# Mutations in a minibinder against a staphylococcal secretion protein

The binder covers a long, almost entirely helical surface of a Staphylococcus secretion protein, where aliphatic and aromatic side chains lie among polar and charged ones. It is an 87-residue minibinder that lays two helices along this surface.

Target sequence: MSSKQAEKKRKEEARLEELKQAMRSSTENMVDNAKDGVQSQKQNIQELLESIRNAGESLDGAFEGEASEAAQRNIDKLNSHNERMQSQFESLLNTFKVNG

Starting binder: MDFFEVIRVSFGRWPKVLKESKALIKFLKELAEEVDDPGKRDEVEEQVAVAERRLRRAQKKISSLLEEFGQLGKHEKKLKEAEKLLD

Backbone model:
Amino acid sequence: MSSKQAEKKRKEEARLEELKQAMRSSTENMVDNAKDGVQSQKQNIQELLESIRNAGESLDGAFEGEASEAAQRNIDKLNSHNERMQSQFESLLNTFKVNG
Amino acid sequence: MDFFEVIRVSFGRWPKVLKESKALIKFLKELAEEVDDPGKRDEVEEQVAVAERRLRRAQKKISSLLEEFGQLGKHEKKLKEAEKLLD
């Protein structure tokens, strides 16, 4: 292999390595953006459930206890379901970065 | 099960939470209509209106996240293919 051909090969390999690193960096940025998006949705749902809870609390004392208690139990079940779901998503996103 | 299959299964659960939230909002709205005290009724209706806006925001975000994750999956596959060609 001539000295000129070896230099051309080294330059092409360096260019390909630069492209590979740029693609890796772009993928890492996309992962970070995806995690931010999930955290934003987690916050959206938490704020939604907060508003539902506040509405239920504003009803407290407006009715005899059975209706208010039934509403509160359903709100608590929804909150518990959401907390379990969000924990599963957080764990999943952490493993994605490790696997990627 | 790969990462994208787990994501797809897990995203099926957010619509359920939002559907249940919608049902609770409807129930609270109906109860508010039966409240005699105008000040108390206004408080509940204000919180219901906030919840309805937050529900719509969360519903829109699900579609956006699904699209974003689909694009990430395609990008990751291309990166792995490029790494094979360079190794």
């Amino acid at each position: 292999m001539s000295s000129k051909q070896a230099e051309k090969k080294r330059k092409e390999e360096a260019r390909l390595e630069e492209l590979k690193q740029a693609m890796r960096s772009s993928t890492e940025n996309m992962v970070d953006n995806a995690k931010d998006g999930v955290q934003s949705q987690k916050q959206n749902i938490q704020e939604l459930l907060e508003s539902i809870r506040n509405a239920g609390e504003s009803l407290d004392g407006a009715f005899e206890g059975e209706a208010s208690e039934a509403a509160q139990r359903n709100i608590d079940k929804l909150n518990s379901h959401n907390e379990r779901m969000q924990s599963q998503f957080e764990s999943l996103l952490n493993t994605f970065k490790v696997n990627g | 099960m790969d990462f994208f299959e787990v994501i797809r299964v897990s995203f099926g659960r957010w619509p359920k939470v939002l559907k249940e939230s919608k049902a609770l909002i409807k129930f609270l709205k109906e109860l508010a209509e039966e409240v005699d005290d105008p000040g108390k009724r206004d408080e509940v209706e204000e919180q219901v209106a906030v919840a309805e806006r937050r529900l719509r925001r969360a519903q829109k975000k699900i579609s956006s996240l699904l699209e974003e994750f689909g694009q990430l999956g395609k990008h990751e596959k291309k990166l792995k293919e490029a790494e094979k060609l360079l190794d």

None of these binders has been made or assayed, and all structures and outcomes are computed. Each step mutates the parent sequence, meaning the best design so far, and is compared with it.

## Step 1: S10L/R13S

Once S10L/R13S is introduced, binding is expected to increase over the starting design. On the binder's first helix, Leu10 rests against target Phe89 as serine did, but offers the ring more nonpolar surface. Ser13 gives up the arginine's hydrogen bond to target Gln88, keeps Met85 and also meets Phe89. Better coverage of this hydrophobic patch may explain the gain, though neither mutation is tested alone. The variant becomes the parent sequence.

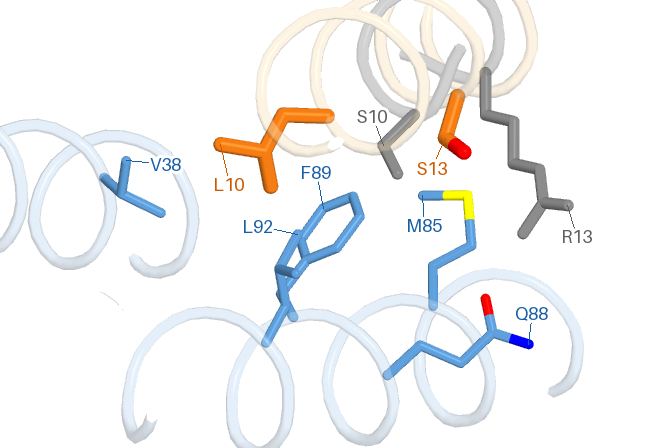
S10L and R13S, with old side chains in gray and new ones in orange, near target Met85, Gln88 and Phe89 in blue. The close-ups each come from a single predicted structure, whose polar contacts are dashed; some don't hold up in repeat predictions, and the text doesn't count them.

## Step 2: A58P/F69Y

With A58P/F69Y, the binder is expected to bind less tightly. Pro58 keeps a backbone hydrogen bond to target Gln41 and reaches Asn44, but proline may strain the binder's second helix. Binder Phe69 lies against target Ala34, Val38 and Phe96, whereas tyrosine hydrogen bonds to the Ala34 backbone and leaves the other two. Either change could be responsible, and neither is kept.

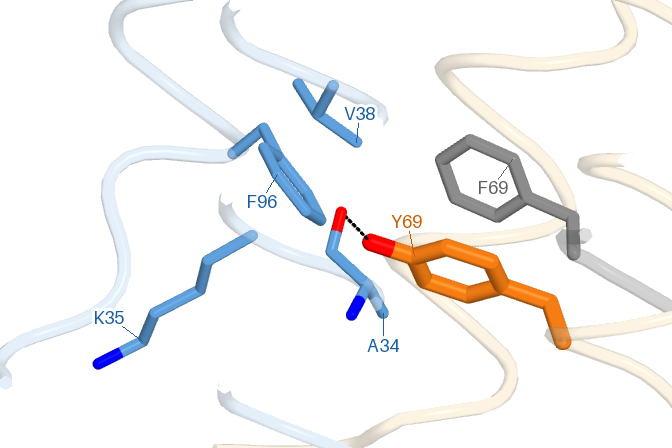
F69Y with target Ala34, Val38 and Phe96.

## Step 3: L24V/L28V

L24V/L28V is predicted to leave the binder about as sticky toward the target as before. Shortening binder Leu24 preserves contact with target Asn74 but releases Ile75 and Leu78. Binder Leu28 only grazes the target, while valine settles against Ala55. This stretch seems to tolerate smaller hydrophobic residues, but without a gain the parent sequence stands.

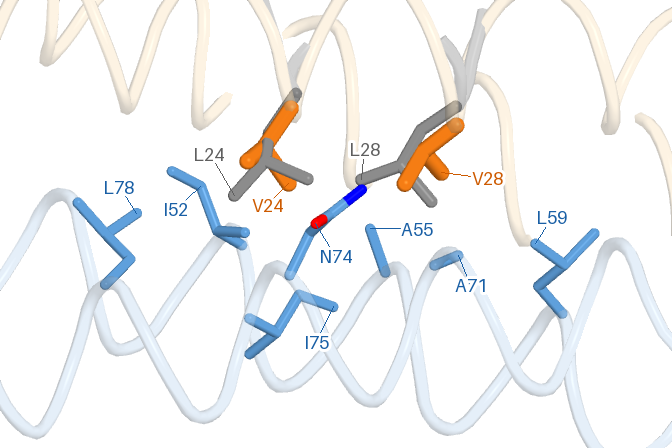
L24V and L28V with target Ala55, Asn74, Ile75 and Leu78.

## Step 4: S21T/A58L

On this prediction, S21T/A58L would make binding weaker. Binder Ser21 sits against target Leu48, which threonine only brushes. Leu58 meets target Gln41 and Ile45 but loses the alanine's backbone hydrogen bond to Gln41. The larger side chains may hinder close approach of the helices, and both are discarded.

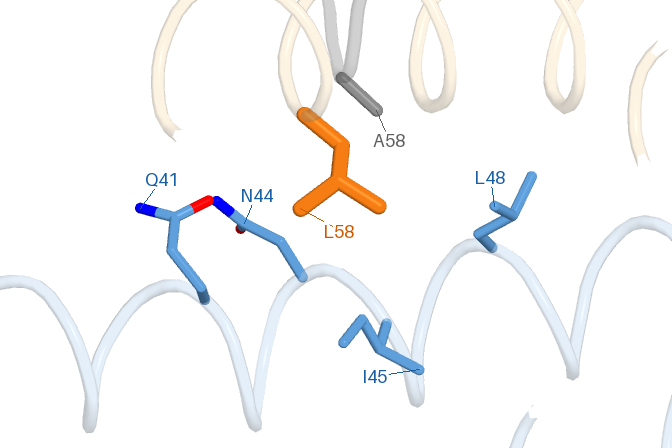
A58L with target Gln41, Asn44 and Ile45.

## Step 5: L10N/L86D

For L10N/L86D, predicted affinity falls below that of the parent sequence. Binder Asn10 still touches target Phe89, but an amide is a poorer partner than leucine for an aromatic ring. At the binder's C-terminal end, Asp86 trades packing against target Leu16 and Lys20 for a salt bridge to Lys20. The charge pair apparently cannot make up for the lost nonpolar surface, so both leucines stay.

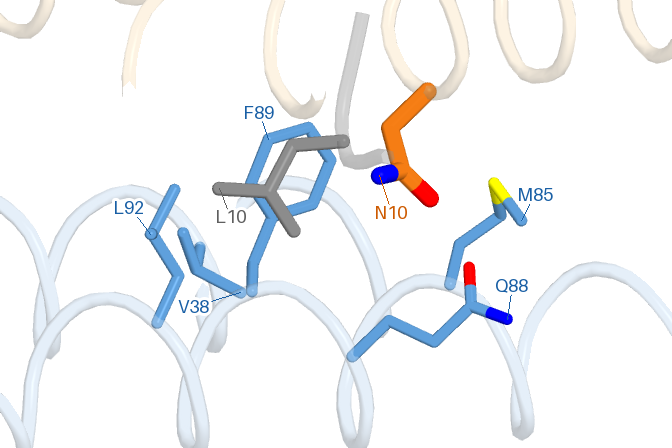
L10N with target Met85, Phe89 and Leu92.

## Step 6: S13V/K40W

As for S13V/K40W, the modelled binder ends up binding worse. Val13 keeps target Met85 but exchanges Phe89 for Arg84. Trp40 retains the lysine's contact with target Ala62, adding Gly61 and a hydrogen bond to the Ser58 backbone. Binder Trp14 meanwhile loses target Val38 and Gln41, suggesting a shift in the first helix. The pair is dropped.

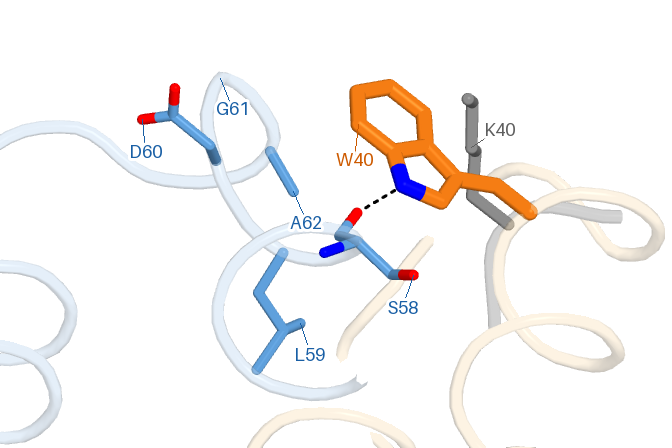
K40W with target Ser58, Gly61 and Ala62.

## Step 7: V6I/V17S

Once V6I/V17S is introduced, binding is expected to decrease. Binder Val6 touches target Leu92 and Phe96, but isoleucine holds only Leu92. Ser17 replaces the valine's packing on target Met85 with a hydrogen bond to Asn82. Both mutations give up hydrophobic contact, a plausible cause of the decline, and neither is carried forward.

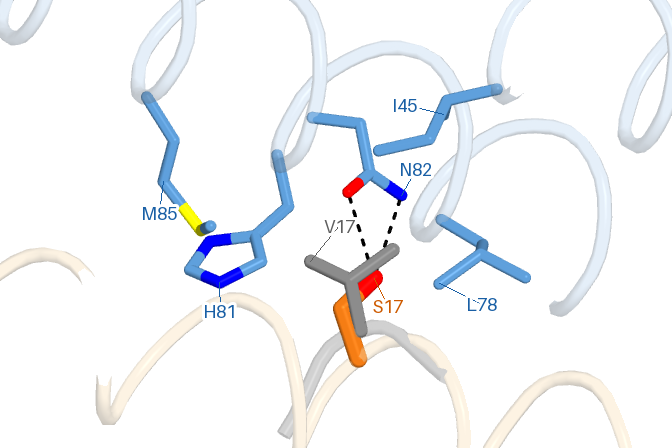
V17S with target Asn82 and Met85.

## Step 8: M1Y/V17N

With M1Y/V17N, the binder is expected to hold the target less tightly. At the binder's N-terminus, tyrosine keeps the methionine's contact with target Phe96 but not Lys97. Asn17 hydrogen bonds to target His81 and leaves Met85. As with serine, a polar group here may be a poor exchange for packing, although M1Y could contribute. The parent sequence is unchanged.

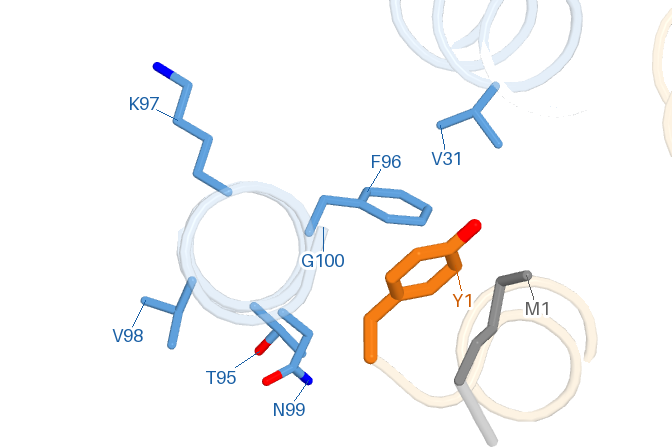
M1Y with target Phe96 and Lys97.

## Step 9: L79Y/L86Y

L79Y/L86Y renders the binder less sticky toward the target in the prediction. Tyr79 stays on target Met23 and hydrogen bonds to Arg24 instead of packing against it, while binder Glu83 loses its salt bridge to that arginine. Tyr86 keeps target Leu16 but not Lys20. Leucines may fit better beside these long, flexible side chains, and they are retained.

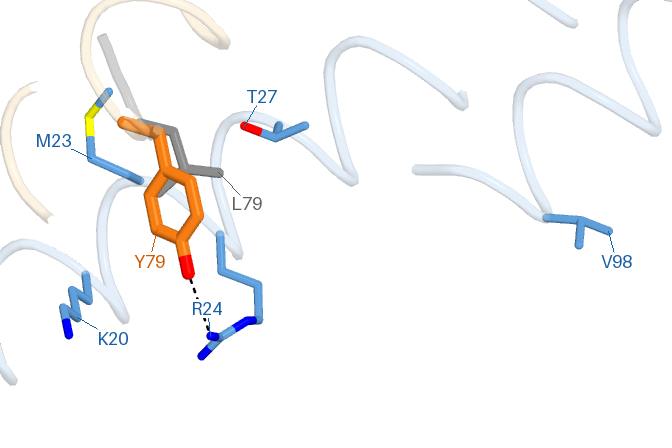
L79Y with target Met23 and Arg24.

## Step 10: M1D/Q47A

On this prediction, M1D/Q47A would weaken binding. Binder Asp1 makes no lasting contact, whereas methionine lies on target Phe96 and Lys97. In the second helix, Ala47 keeps target Ala55 but no longer reaches Asn54 as glutamine does. The reduced coverage probably explains the result, and the variant is set aside.

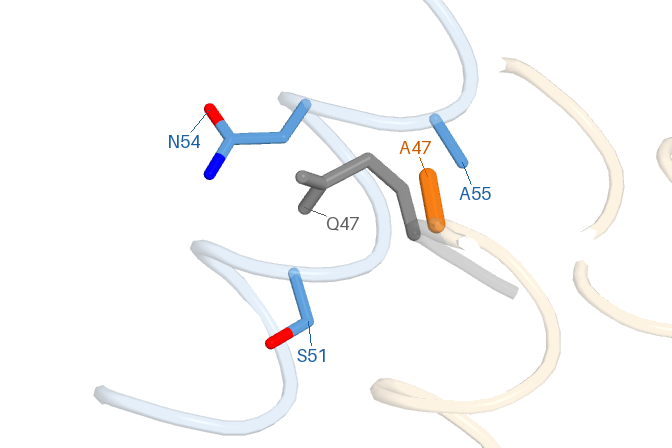
Q47A with target Asn54 and Ala55.

## Step 11: F4E/V17F

For F4E/V17F, predicted affinity improves over the parent sequence. Binder position 4 has no stable target contact as either residue. Binder Val17 packs only against target Met85, whereas phenylalanine also reaches Ile45, Leu48, Leu78, His81 and Asn82, spanning a largely hydrophobic groove between target helices. Binder Ser13 gains a hydrogen bond to target Gln88, though Trp14 loses some packing. Filling the groove is the likelier source of the gain, but F4E may act indirectly. Both enter the parent sequence.

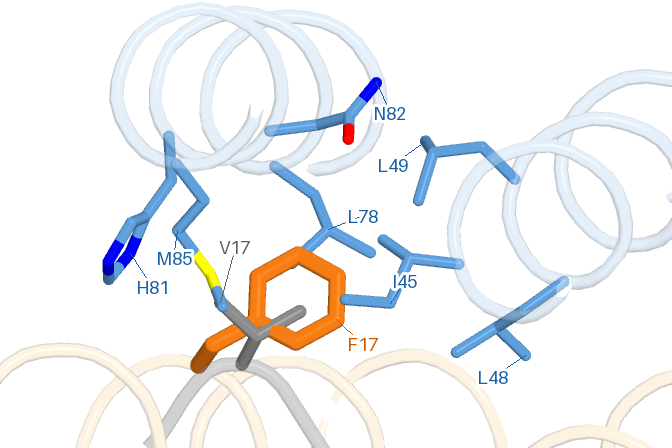
V17F with target Ile45, Leu48, Leu78, His81, Asn82 and Met85.

## Step 12: L28R/F69R

As for L28R/F69R, the binder is predicted to end up binding worse. Arg28 engages more closely than leucine, lying along target Ile52, Ala55, Gly56 and Leu59 and hydrogen bonding to the Ile52 backbone. Arg69, however, loses the phenylalanine's hold on target Ala34, Val38 and Phe96. Vacating that patch and placing charge near nonpolar residues could each be costly. Neither arginine is kept.

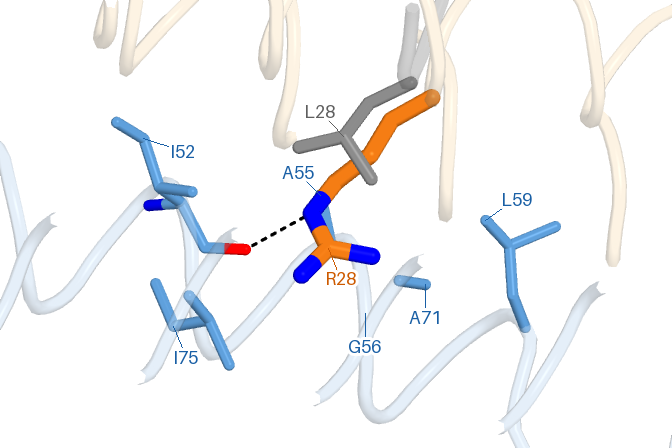
L28R with target Ile52, Ala55, Gly56 and Leu59.

## Step 13: V6A/E76V

Once V6A/E76V is introduced, binding is expected to stay roughly level. Binder Ala6 still meets target Leu92, and Val76 skims target Thr27 where glutamate has no steady partner. Binder Phe3 gains contact with target Leu92 and Phe96, perhaps offsetting losses at binder Met1 and His75. The parent sequence stays in place.

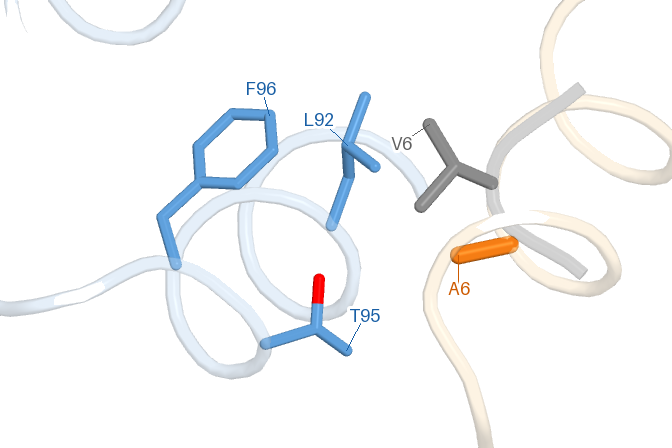
V6A with target Leu92 and Phe96.

## Step 14: E68Y/L72M

With E68Y/L72M, the binder is expected to bind about as tightly. Tyr68 turns the glutamate's glancing contact into packing on target Met30, Asn33 and Ala34, with a hydrogen bond to Asn33. Met72 keeps the leucine's partners, target Met30 and Val31, and adds Ala34. The contacts do not explain why this brings no gain, and the pair is not adopted.

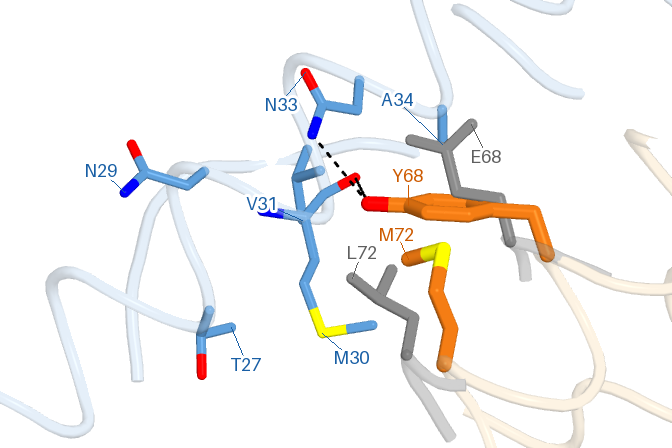
E68Y and L72M with target Met30, Val31, Asn33 and Ala34.

## Step 15: F17S/F27G

F17S/F27G is predicted to render the binder far less sticky toward the target. Ser17 largely vacates the groove that phenylalanine fills, only brushing target Leu78. Gly27 loses the other phenylalanine's contact with target Ala70 and Ala71, and glycine may also loosen the helix. Binder Ser13 and Glu20 lose hydrogen bonds to target Gln88 and His81, respectively. The large drop is consistent with an anchoring role for Phe17, though the two mutations cannot be separated. Both rings stay.

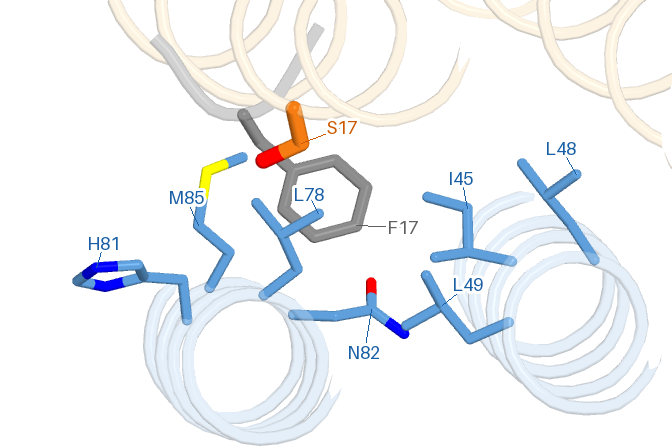
F17S with target Ile45, Leu48, Leu78, His81 and Met85.

## Step 16: E43I/A51S

On this prediction, E43I/A51S would make little difference to binding. Both binder positions start with only marginal contact. Ile43 rests on target Ser58, and binder Ser51 hydrogen bonds to target Ser51 and the Ile52 backbone. Loss of the salt bridge from binder Arg54 to target Glu50 may cancel these additions. The parent sequence is retained.

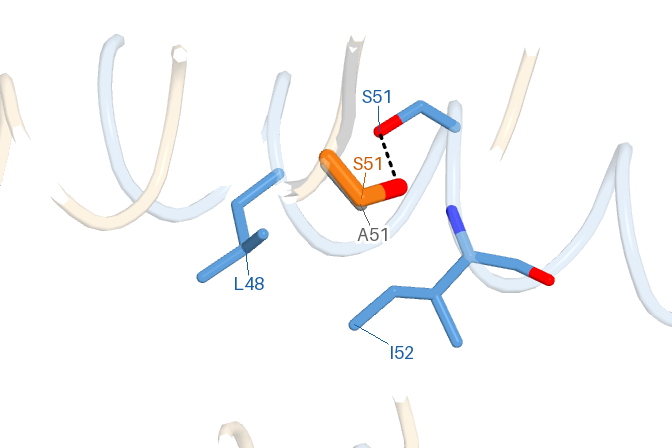
A51S with target Leu48, Ser51 and Ile52.

## Step 17: K40F/E83L

For K40F/E83L, predicted affinity is about that of the parent sequence. Phe40 adds target Gly61 to the lysine's contact with Ala62. Leu83 keeps the glutamate's packing on target Lys20 but cannot form its salt bridge to Arg24. That bridge is either dispensable or offset by the added packing. Neither mutation is taken forward.

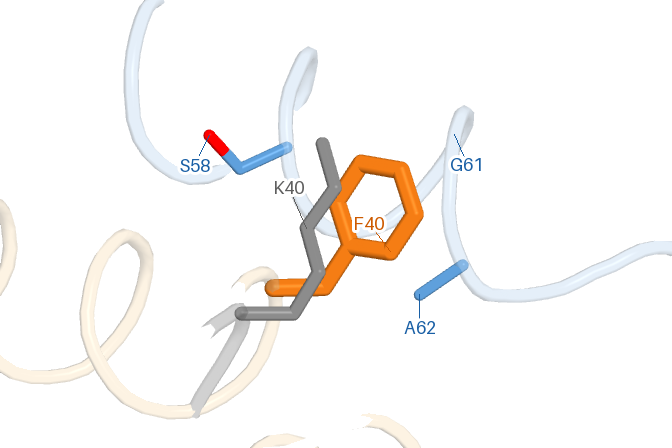
K40F with target Gly61 and Ala62.

## Step 18: K16G/L72M

As for K16G/L72M, the modelled binder ends up binding about as well as before. Gly16 gives up most of the lysine's contact with target His81, while Met72 again adds target Ala34 to Met30 and Val31. With a level result in both its pairings, methionine seems an acceptable substitute for binder Leu72. The parent sequence is unchanged.

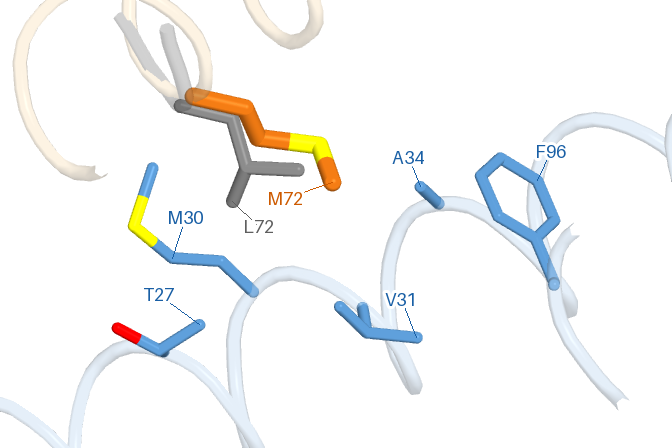
L72M with target Met30, Val31 and Ala34.

## Final design

The best design is the step 11 variant, carrying F4E/S10L/R13S/V17F. It is predicted to bind far better than the starting design, and its interface is modelled with confidence.

Final binder: MDFEEVIRVLFGSWPKFLKESKALIKFLKELAEEVDDPGKRDEVEEQVAVAERRLRRAQKKISSLLEEFGQLGKHEKKLKEAEKLLD

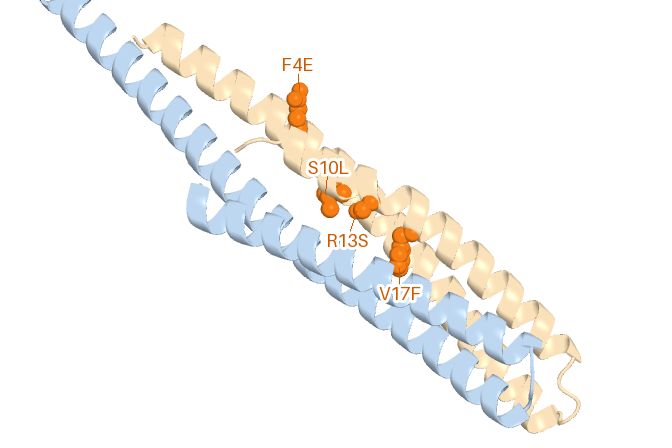
The final complex, with the target in pale blue, the binder in pale orange and side chains that differ from the start as orange spheres.

## What the predictions favor

Because mutations come in pairs, preferences at single positions are inferences. The predictions chiefly favor a large hydrophobic ring at binder position 17, filling the groove lined by target Ile45, Leu48, Leu78 and Met85. They also favor leucine at binder position 10 against target Phe89 and Leu92, with a small serine at 13 near Gln88. Along the binder's second helix, they favor Phe69 against target Ala34, Val38 and Phe96, leucine or methionine at 72, leucines at 79 and 86, and alanine at 58 beside target Gln41. Binder Arg54 and Arg57 pair with target Glu50 and Glu47 in the final model, but neither is varied.

The predictions disfavor polar or charged replacements at binder positions 1, 10, 17, 69 and 86, even where a hydrogen bond or salt bridge forms, as well as proline or leucine at 58 and tyrosine at 79. Added contacts at binder positions 40, 43, 51 and 68 bring no predicted gain in the pairs tried. Overall, they favor filling the target's hydrophobic groove while preserving the nonpolar packing along both binder helices.